This site on the alkaline-shock protein from Erysipelotrichaceae posed a mixed chemical problem. A binder had to cover greasy helical side chains, satisfy the backbone hydrogen bonds of an exposed strand edge, and sit beside a loop carrying both positive and negative charges.

Target sequence: MAQEYIAMNTKEKGLVALSTEVFSSIAAVCVEEDQAVELADKKAFKNAIQSKVVNDRLHIIVNVKVKYNSNVPDVASNLQRKIYENIKHMCDIEPEEIDIRVIGFDFKE

Starting 88-residue minibinder: MSLEVIRRIIDLARRALEDPRALEELDALVAEVLAREGGRIYRRRRIGGVEIEIYNLGNFFFIEIEYPDGRPPKIPPAEEEEEEEEEQ

Co-folded model of the target and the binder:
Amino acid sequence: MAQEYIAMNTKEKGLVALSTEVFSSIAAVCVEEDQAVELADKKAFKNAIQSKVVNDRLHIIVNVKVKYNSNVPDVASNLQRKIYENIKHMCDIEPEEIDIRVIGFDFKE
Amino acid sequence: MSLEVIRRIIDLARRALEDPRALEELDALVAEVLAREGGRIYRRRRIGGVEIEIYNLGNFFFIEIEYPDGRPPKIPPAEEEEEEEEEQ
Repeated sequence: MAQEYIAMNTKEKGLVALSTEVFSSIAAVCVEEDQAVELADKKAFKNAIQSKVVNDRLHIIVNVKVKYNSNVPDVASNLQRKIYENIKHMCDIEPEEIDIRVIGFDFKE
Repeated sequence: MSLEVIRRIIDLARRALEDPRALEELDALVAEVLAREGGRIYRRRRIGGVEIEIYNLGNFFFIEIEYPDGRPPKIPPAEEEEEEEEEQ
């Protein structure tokens, strides 16, 4: 039941289907704007972010590195909320799961 | 590309279901993004007289719009920077 798209709620006028890449792109920008995190692989963000739609439910995994002096649970929770809120606001879709995976630390300032 | 630009693209796509001017605005915004960021040219495909806009801005963005009938069309191969009206 993996899907390449998820449909936004529209009237009977037609359909707007958003590819999973749309959600990965939103998540990537959210990470880019957050100074406490960076994507695990900035050169190929598709390696750091996986978005999947199963049974019309959106699941997102984001692999990040966190600034070493950061409160990891707080940083992850704030990023999760930001991604959720932007997707809901922009797409009127409530992600079923946003999994922030901290795979390492960034020692730069 | 910023969250504001992404938001506008999605908003215009949704509005284009009811307002052809929103489709024109979407085309203009995509052209502006391509000019500024050097991404890939979007591809247009017509199915049943409804124009479907497919965006490939590198690895960044992809939207499909379908007017009536309620089913998503097949996505053509990501083949290039040409407008192909013959695949309809």

The binder's first helix lay against the target's I26, V29, C30, M90 and M8, while its third strand paired with the target strand around L15 to S19. Each candidate added mutations to the running best, initially this starting design. All structures and binding outcomes here came from computation, with none measured in a lab.

## Candidate 1: L17→E + N59→R + P68→Y

Binder L17, in the first helix, rested on target T10, G14 and V16. In the third strand N59 touched target F45, and loop residue P68 grazed target K13 and G14.

By the model, this candidate was less likely to bind. It gave no reliable pose, so new contacts could not be read. Putting a charge against V16 may have been costly, but the other mutations could also have contributed.

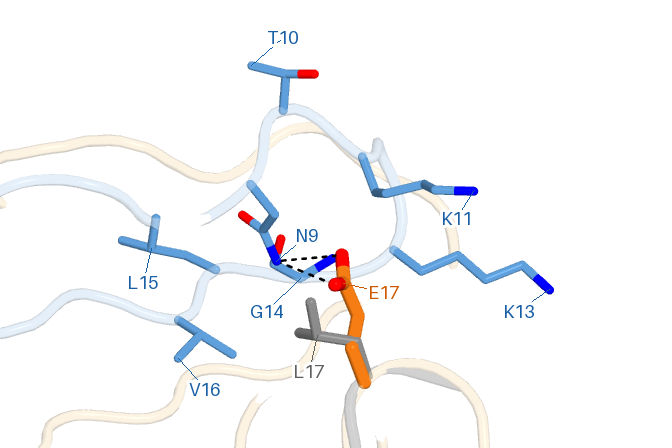
L17→E near target T10, G14 and V16, with the old side chain gray, the new one orange and target residues blue. Here and below, any dashes link polar atoms that lie close in one sampled model; only those that persist from model to model count as bonds in the text.

## Candidate 2: I10→K + R14→E + N59→K

On the first helix, I10 contacted target M8 and M90, while R14 lay against M8 and hydrogen-bonded to the M90 backbone. N59 touched target F45.

The model made binding far less likely and could not place the binder with confidence. Plausibly, lysine suited the methionines poorly, and glutamate could not replace arginine as a hydrogen-bond donor.

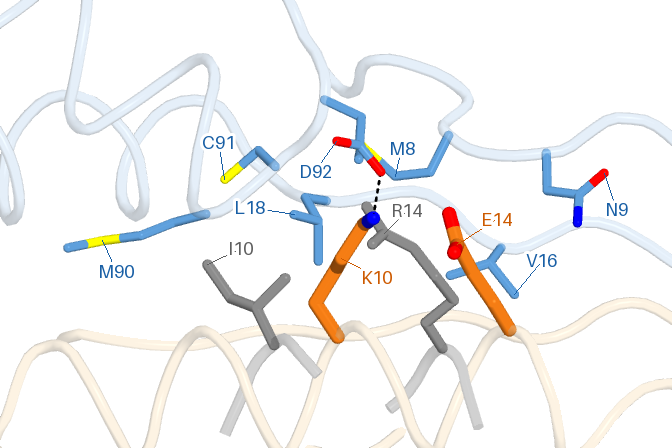
I10→K and R14→E near target M8 and M90.

## Candidate 3: L17→R + E18→P + E66→D

L17 covered target T10, G14 and V16, and its neighbor E18 touched target K13. Strand residue E66 lay against target L15 and paired with its backbone.

Binding became less likely in the model, with no dependable pose. Each mutation carried a risk: arginine put charge on a nonpolar contact, proline disrupts helices, and aspartate is a poor strand former.

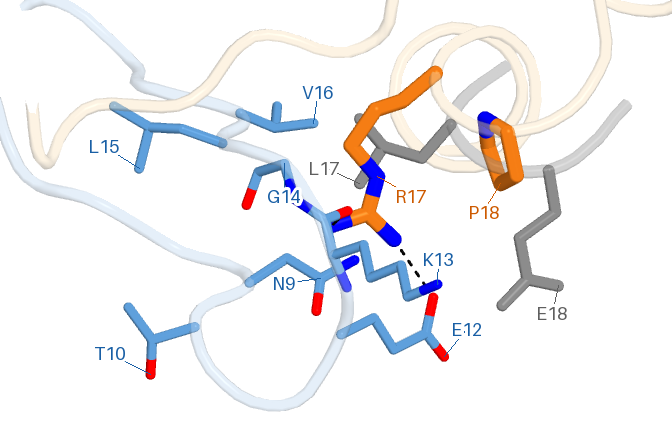
L17→R and E18→P near target T10, K13 and V16.

## Candidate 4: A13→Y + F62→I

A13, in the first helix, only brushed target V16. Strand residue F62 lay against target S19 and shared a backbone hydrogen bond with it.

This pair was less likely to bind, according to the model, and its placement was uncertain. Tyrosine may have crowded the helix face, or isoleucine may have covered less than the ring did.

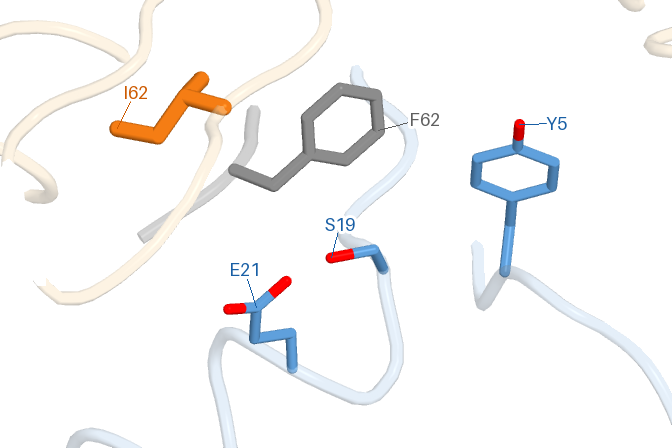
F62→I, laid onto the earlier design's pose, near target Y5, S19 and E21.

## Candidate 5: I6→V + R14→E + L17→M

All three sat in the first helix: I6 against target I26, R14 against target M8 and the M90 backbone, and L17 against target T10, G14 and V16.

The model judged binding far less likely and found no convincing arrangement. R14→E had now appeared in two large setbacks, suggesting that the arginine mattered, although valine's smaller size and methionine's different shape were also suspects.

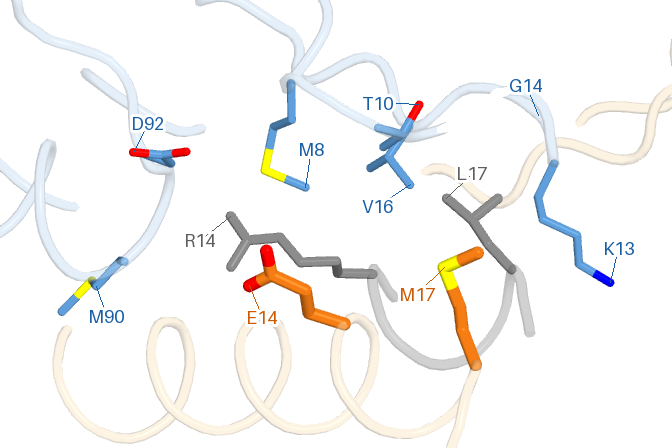
L17→M and R14→E, laid onto the earlier design's pose, near target M8, V16 and M90.

## Candidate 6: I10→R + N59→I + Y67→L

I10 contacted target M8 and M90. In the third strand, N59 met target F45 and Y67 skimmed target G14.

The result was far less likely to bind, by the model, and had no trustworthy pose. As with lysine, a charge at position 10 probably fitted badly among the methionines, though neither was tested alone.

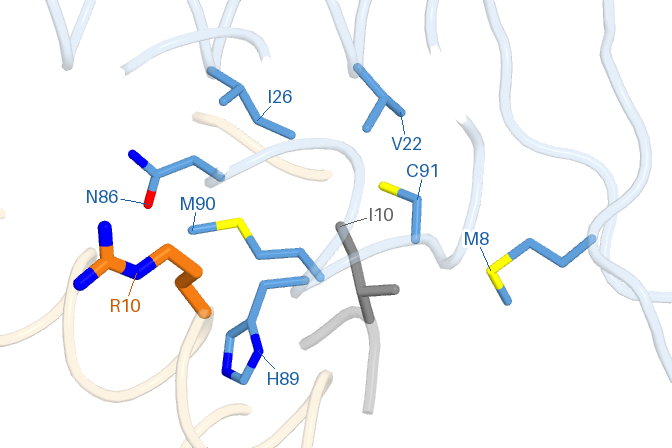
I10→R, laid onto the earlier design's pose, near target M8 and M90.

## Candidate 7: A13→L + E64→L + P68→W

A13 brushed target V16, strand residue E64 paired with the backbone of target A17, and P68 grazed target K13 and G14.

The model rated this candidate about as likely to bind as the running best, and it was not kept. L13 now packed against V16, but L64 no longer showed the A17 pairing and W68 hardly reached K13. Binder R14 and L17 gained contacts along the target loop and strand, while E18 and F62 lost packing, so the changes may have cancelled.

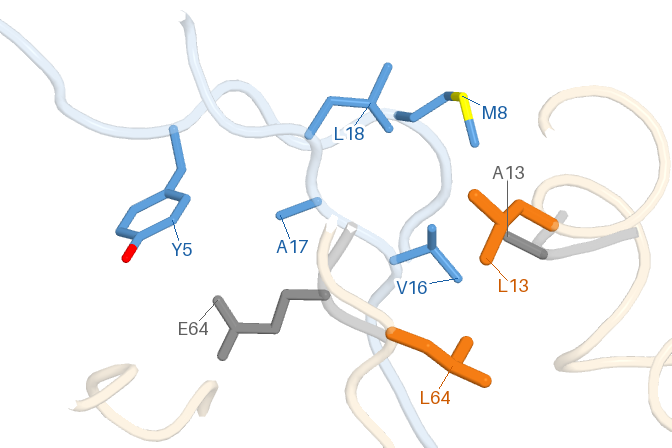
E64→L and A13→L near target Y5, V16 and A17.

## Candidate 8: I10→W + I63→L + E64→D

I10 touched target M8 and M90, strand residue I63 rested on target L18, and E64 paired with target A17.

Predicted binding was far less likely, and no pose was reliable. Tryptophan is hydrophobic but may have been too bulky here. Both strand mutations also lowered strand propensity, so blame could not be assigned.

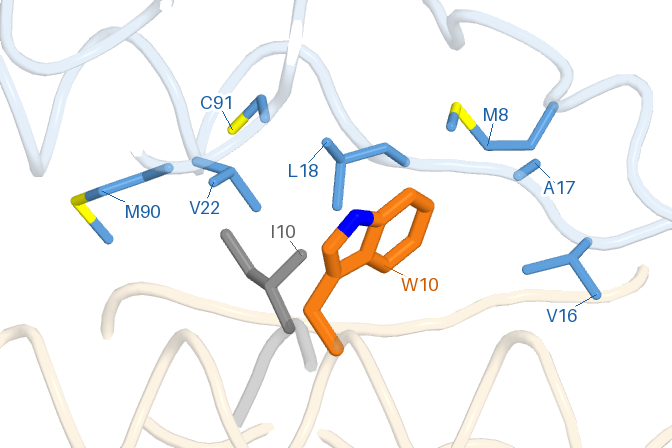
I10→W near target M8, L18 and M90.

## Candidate 9: E66→I + I75→L

E66 lay against target L15 and paired with its backbone. I75, in the binder's tail loop, touched target Y5.

By the model, this candidate was more likely to bind, and it became the running best. I66 kept both interactions with L15. L75 had no steady target contact, while binder E64 now packed against and hydrogen-bonded to Y5. Isoleucine plausibly offered L15 a greasier, more strand-friendly partner, although the rearrangement at Y5 may also have helped.

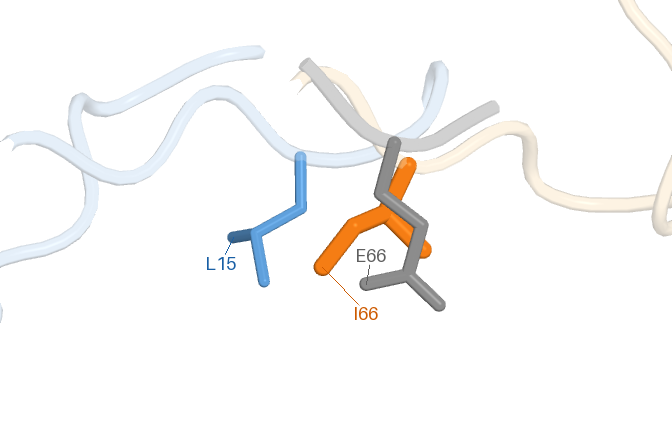
E66→I beside target L15.

## Candidate 10: E18→D + F61→A + Q88→K

E18 formed a salt bridge with target K13, and strand residue F61 covered target V22 and S25. Q88, the binder's last residue, made no lasting contact.

The model found binding far less likely. D18 formed salt bridges with target K11 and K13, and K88 stayed free, but A61 scarcely reached target E21 and V22. Binder I6 and L17 lost some packing, and F62 lost its backbone pairing with target S19. Removing the ring probably left a gap that loosened the interface.

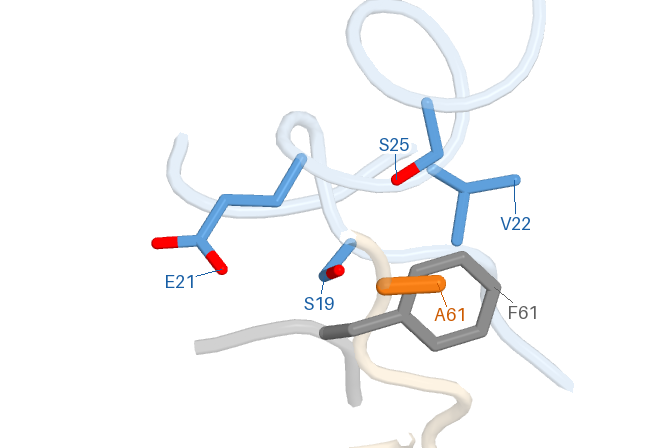
F61→A near target E21, V22 and S25.

## Candidate 11: F61→M

This single mutation replaced the ring that covered target V22 and S25.

Binding was more likely by the model, and M61 was carried forward. Methionine kept the V22 contact but not the one with S25, and binder E64 lost its hydrogen bond to target Y5. Those contacts did not explain the gain. Perhaps a flexible side chain fitted better than a rigid ring while filling space that alanine could not.

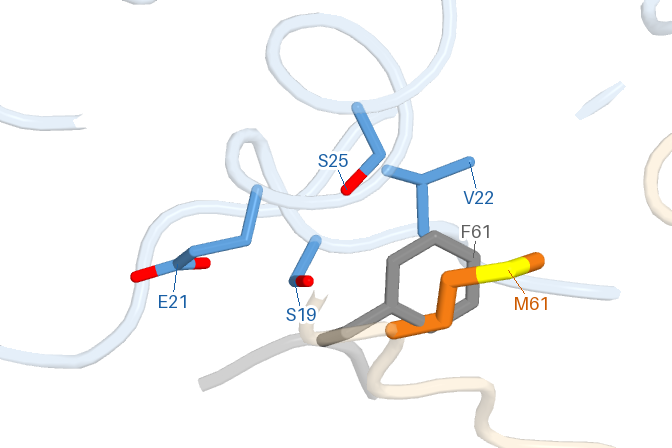
F61→M near target V22 and S25.

## Candidate 12: R7→E + N59→D + E64→D

R7, in the first helix, lay against target M90. N59 touched target S25 and F45, and E64 paired with target A17.

This more acidic candidate was less likely to bind, in the model's view. E7 kept M90 and hydrogen-bonded to target H89, and D64 kept its pairing and touched target Y5. However, D59 traded S25 and F45 for target K46, and binder F60 lost target E21. Added negative charge may have suited this acidic target helix poorly.

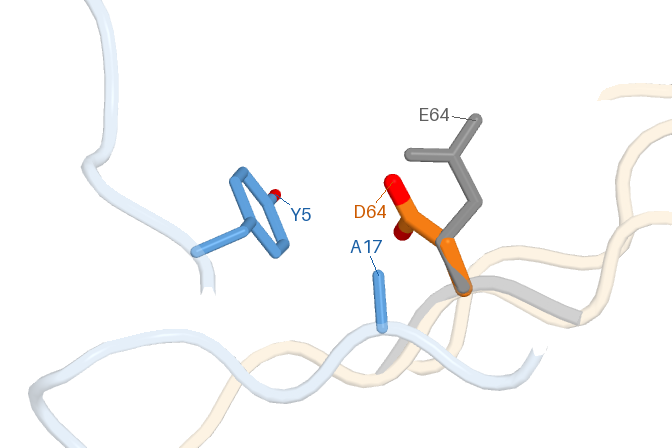
E64→D near target Y5 and A17.

## Candidate 13: F62→I + Y67→P

F62 now touched target Q3, Y5 and S19 and paired with the S19 backbone. Y67 only skimmed target G14.

The model made this pair less likely to bind. I62 kept everything but Q3, and P67 still skimmed G14. Isoleucine's shorter reach may have mattered, or proline, which lacks a backbone NH, may have disturbed the end of the binder's strand.

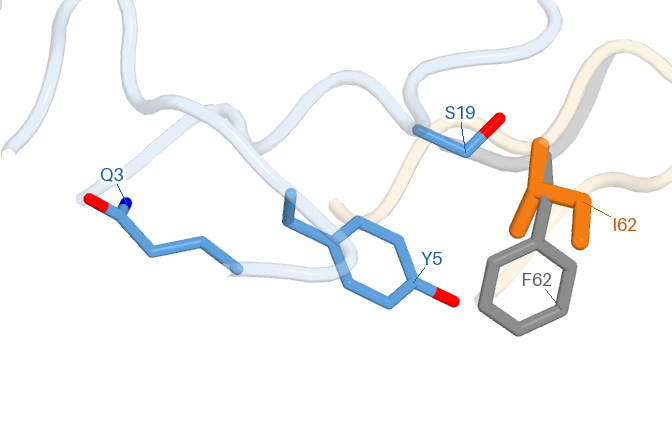
F62→I near target Q3, Y5 and S19.

## Candidate 14: G48→N + F60→K + A78→L

Loop residues G48 and A78 had no steady target contact. Strand residue F60 lay against target E21 and shared a backbone hydrogen bond with target S25.

The candidate came out more likely to bind in the model and became the running best. N48 and L78 made no lasting contact, and K60 only brushed target S19 and E21. Meanwhile binder I6 packed against S25 and N59 hydrogen-bonded to it. Lysine may have complemented the acidic surroundings, but no salt bridge appeared and the cause remained uncertain.

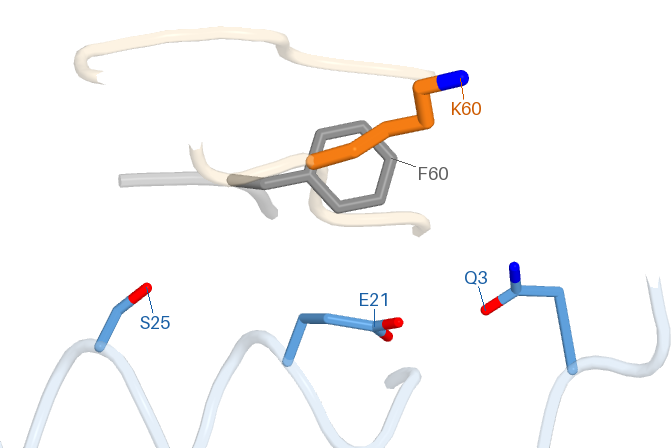
F60→K near target E21 and S25.

## Candidate 15: L17→F

L17 nestled against target T10, E12, G14, L15 and V16, where the loop met the strand.

With this mutation alone, the model found binding far less likely and lost any clear pose. Since phenylalanine is also hydrophobic, the likely problem was size or shape. Together with the earlier glutamate, arginine and methionine candidates, this suggested a spot closely fitted to leucine.

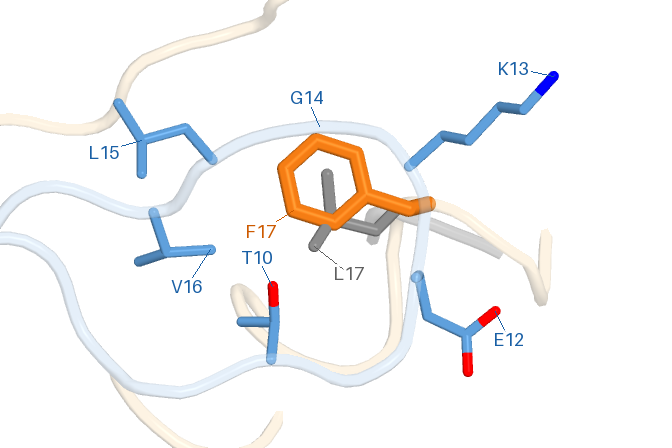
L17→F near target T10, G14 and V16.

## Candidate 16: E18→D + V30→A + P68→Y

E18 pressed against target E12, bringing like charges together. V30, in the second helix, made no steady target contact, and P68 touched target K13.

This combination was more likely to bind, by the model, and all three mutations were kept. D18 formed salt bridges with target K11 and K13. Y68 lay along target E12 through L15 and paired with the K13 backbone, while A30 remained off the interface. Binder M61 gained target S25, though L3 and F62 shed some packing.

Better charge matching and longer strand pairing probably helped. E18→D and P68→Y had each appeared in an unsuccessful candidate, so their effect may have been masked there or depended on context.

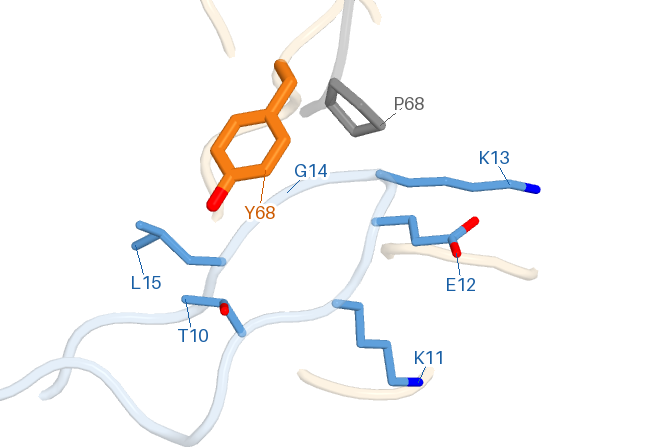
P68→Y along target E12, K13, G14 and L15.

## Candidate 17: I6→L + Y67→P + E79→L

I6 contacted target S25 and M90, Y67 grazed target K13 and G14, and tail residue E79 had no steady contact.

By the model, binding became far less likely. L6 kept only M90, P67 still grazed the loop, and L79 stayed free. Despite small gains elsewhere, binder N59 lost its hydrogen bond to S25 and Y68 lost target E12. Leucine's different branching or a proline next to Y68 could have been responsible.

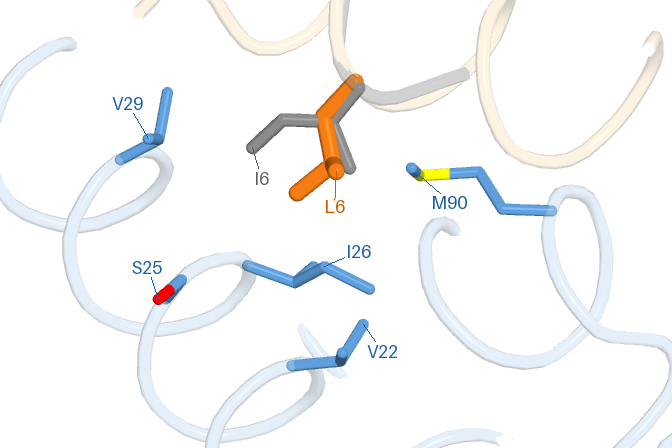
I6→L near target S25, I26 and M90.

## The overall best

Candidate 16 was the best design, far more likely to bind than the start by the model, and its predicted interface was confident. It carried E18→D + V30→A + G48→N + F60→K + F61→M + E66→I + P68→Y + I75→L + A78→L.

Final sequence: MSLEVIRRIIDLARRALDDPRALEELDALAAEVLAREGGRIYRRRRINGVEIEIYNLGNKMFIEIIYYDGRPPKLPPLEEEEEEEEEQ

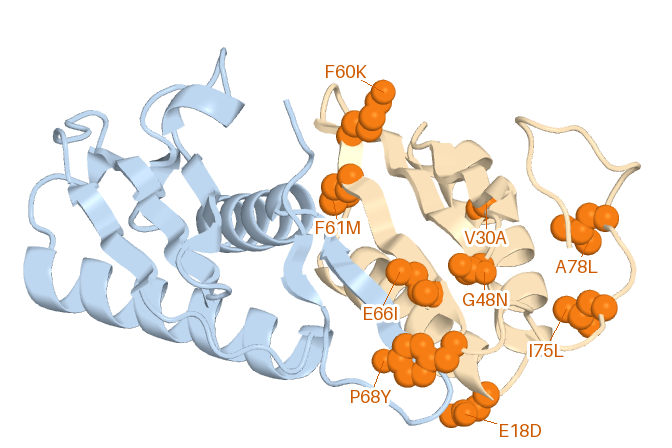
The final complex, with the target pale blue, the binder pale orange and side chains that differ from the start as orange spheres.

## What the predictions favored

On the binder's first helix, the predictions favored aliphatic side chains: L3 against target I26 and V29, I6 and I10 around target M90, and L17 beside target V16. R14 supplied a hydrogen bond to the M90 backbone, and a short acid at position 18 met the target's lysines.

Along the third strand, they favored backbone pairing from binder F62, E64, I66 and Y68 to target S19, A17, L15 and K13. The preferred side chains included neutral, polar N59 by target S25, flexible M61 on V22, aromatic F62 by Y5, and hydrophobic I63 and I66 against L18 and L15. Only the mutations to M61 and F17 were tested alone, so the other preferences were less certain.

The predictions argued against charge or extra bulk at binder positions 10 and 17, an acid at 14, alanine at 61, and proline or aspartate within the pairing strand.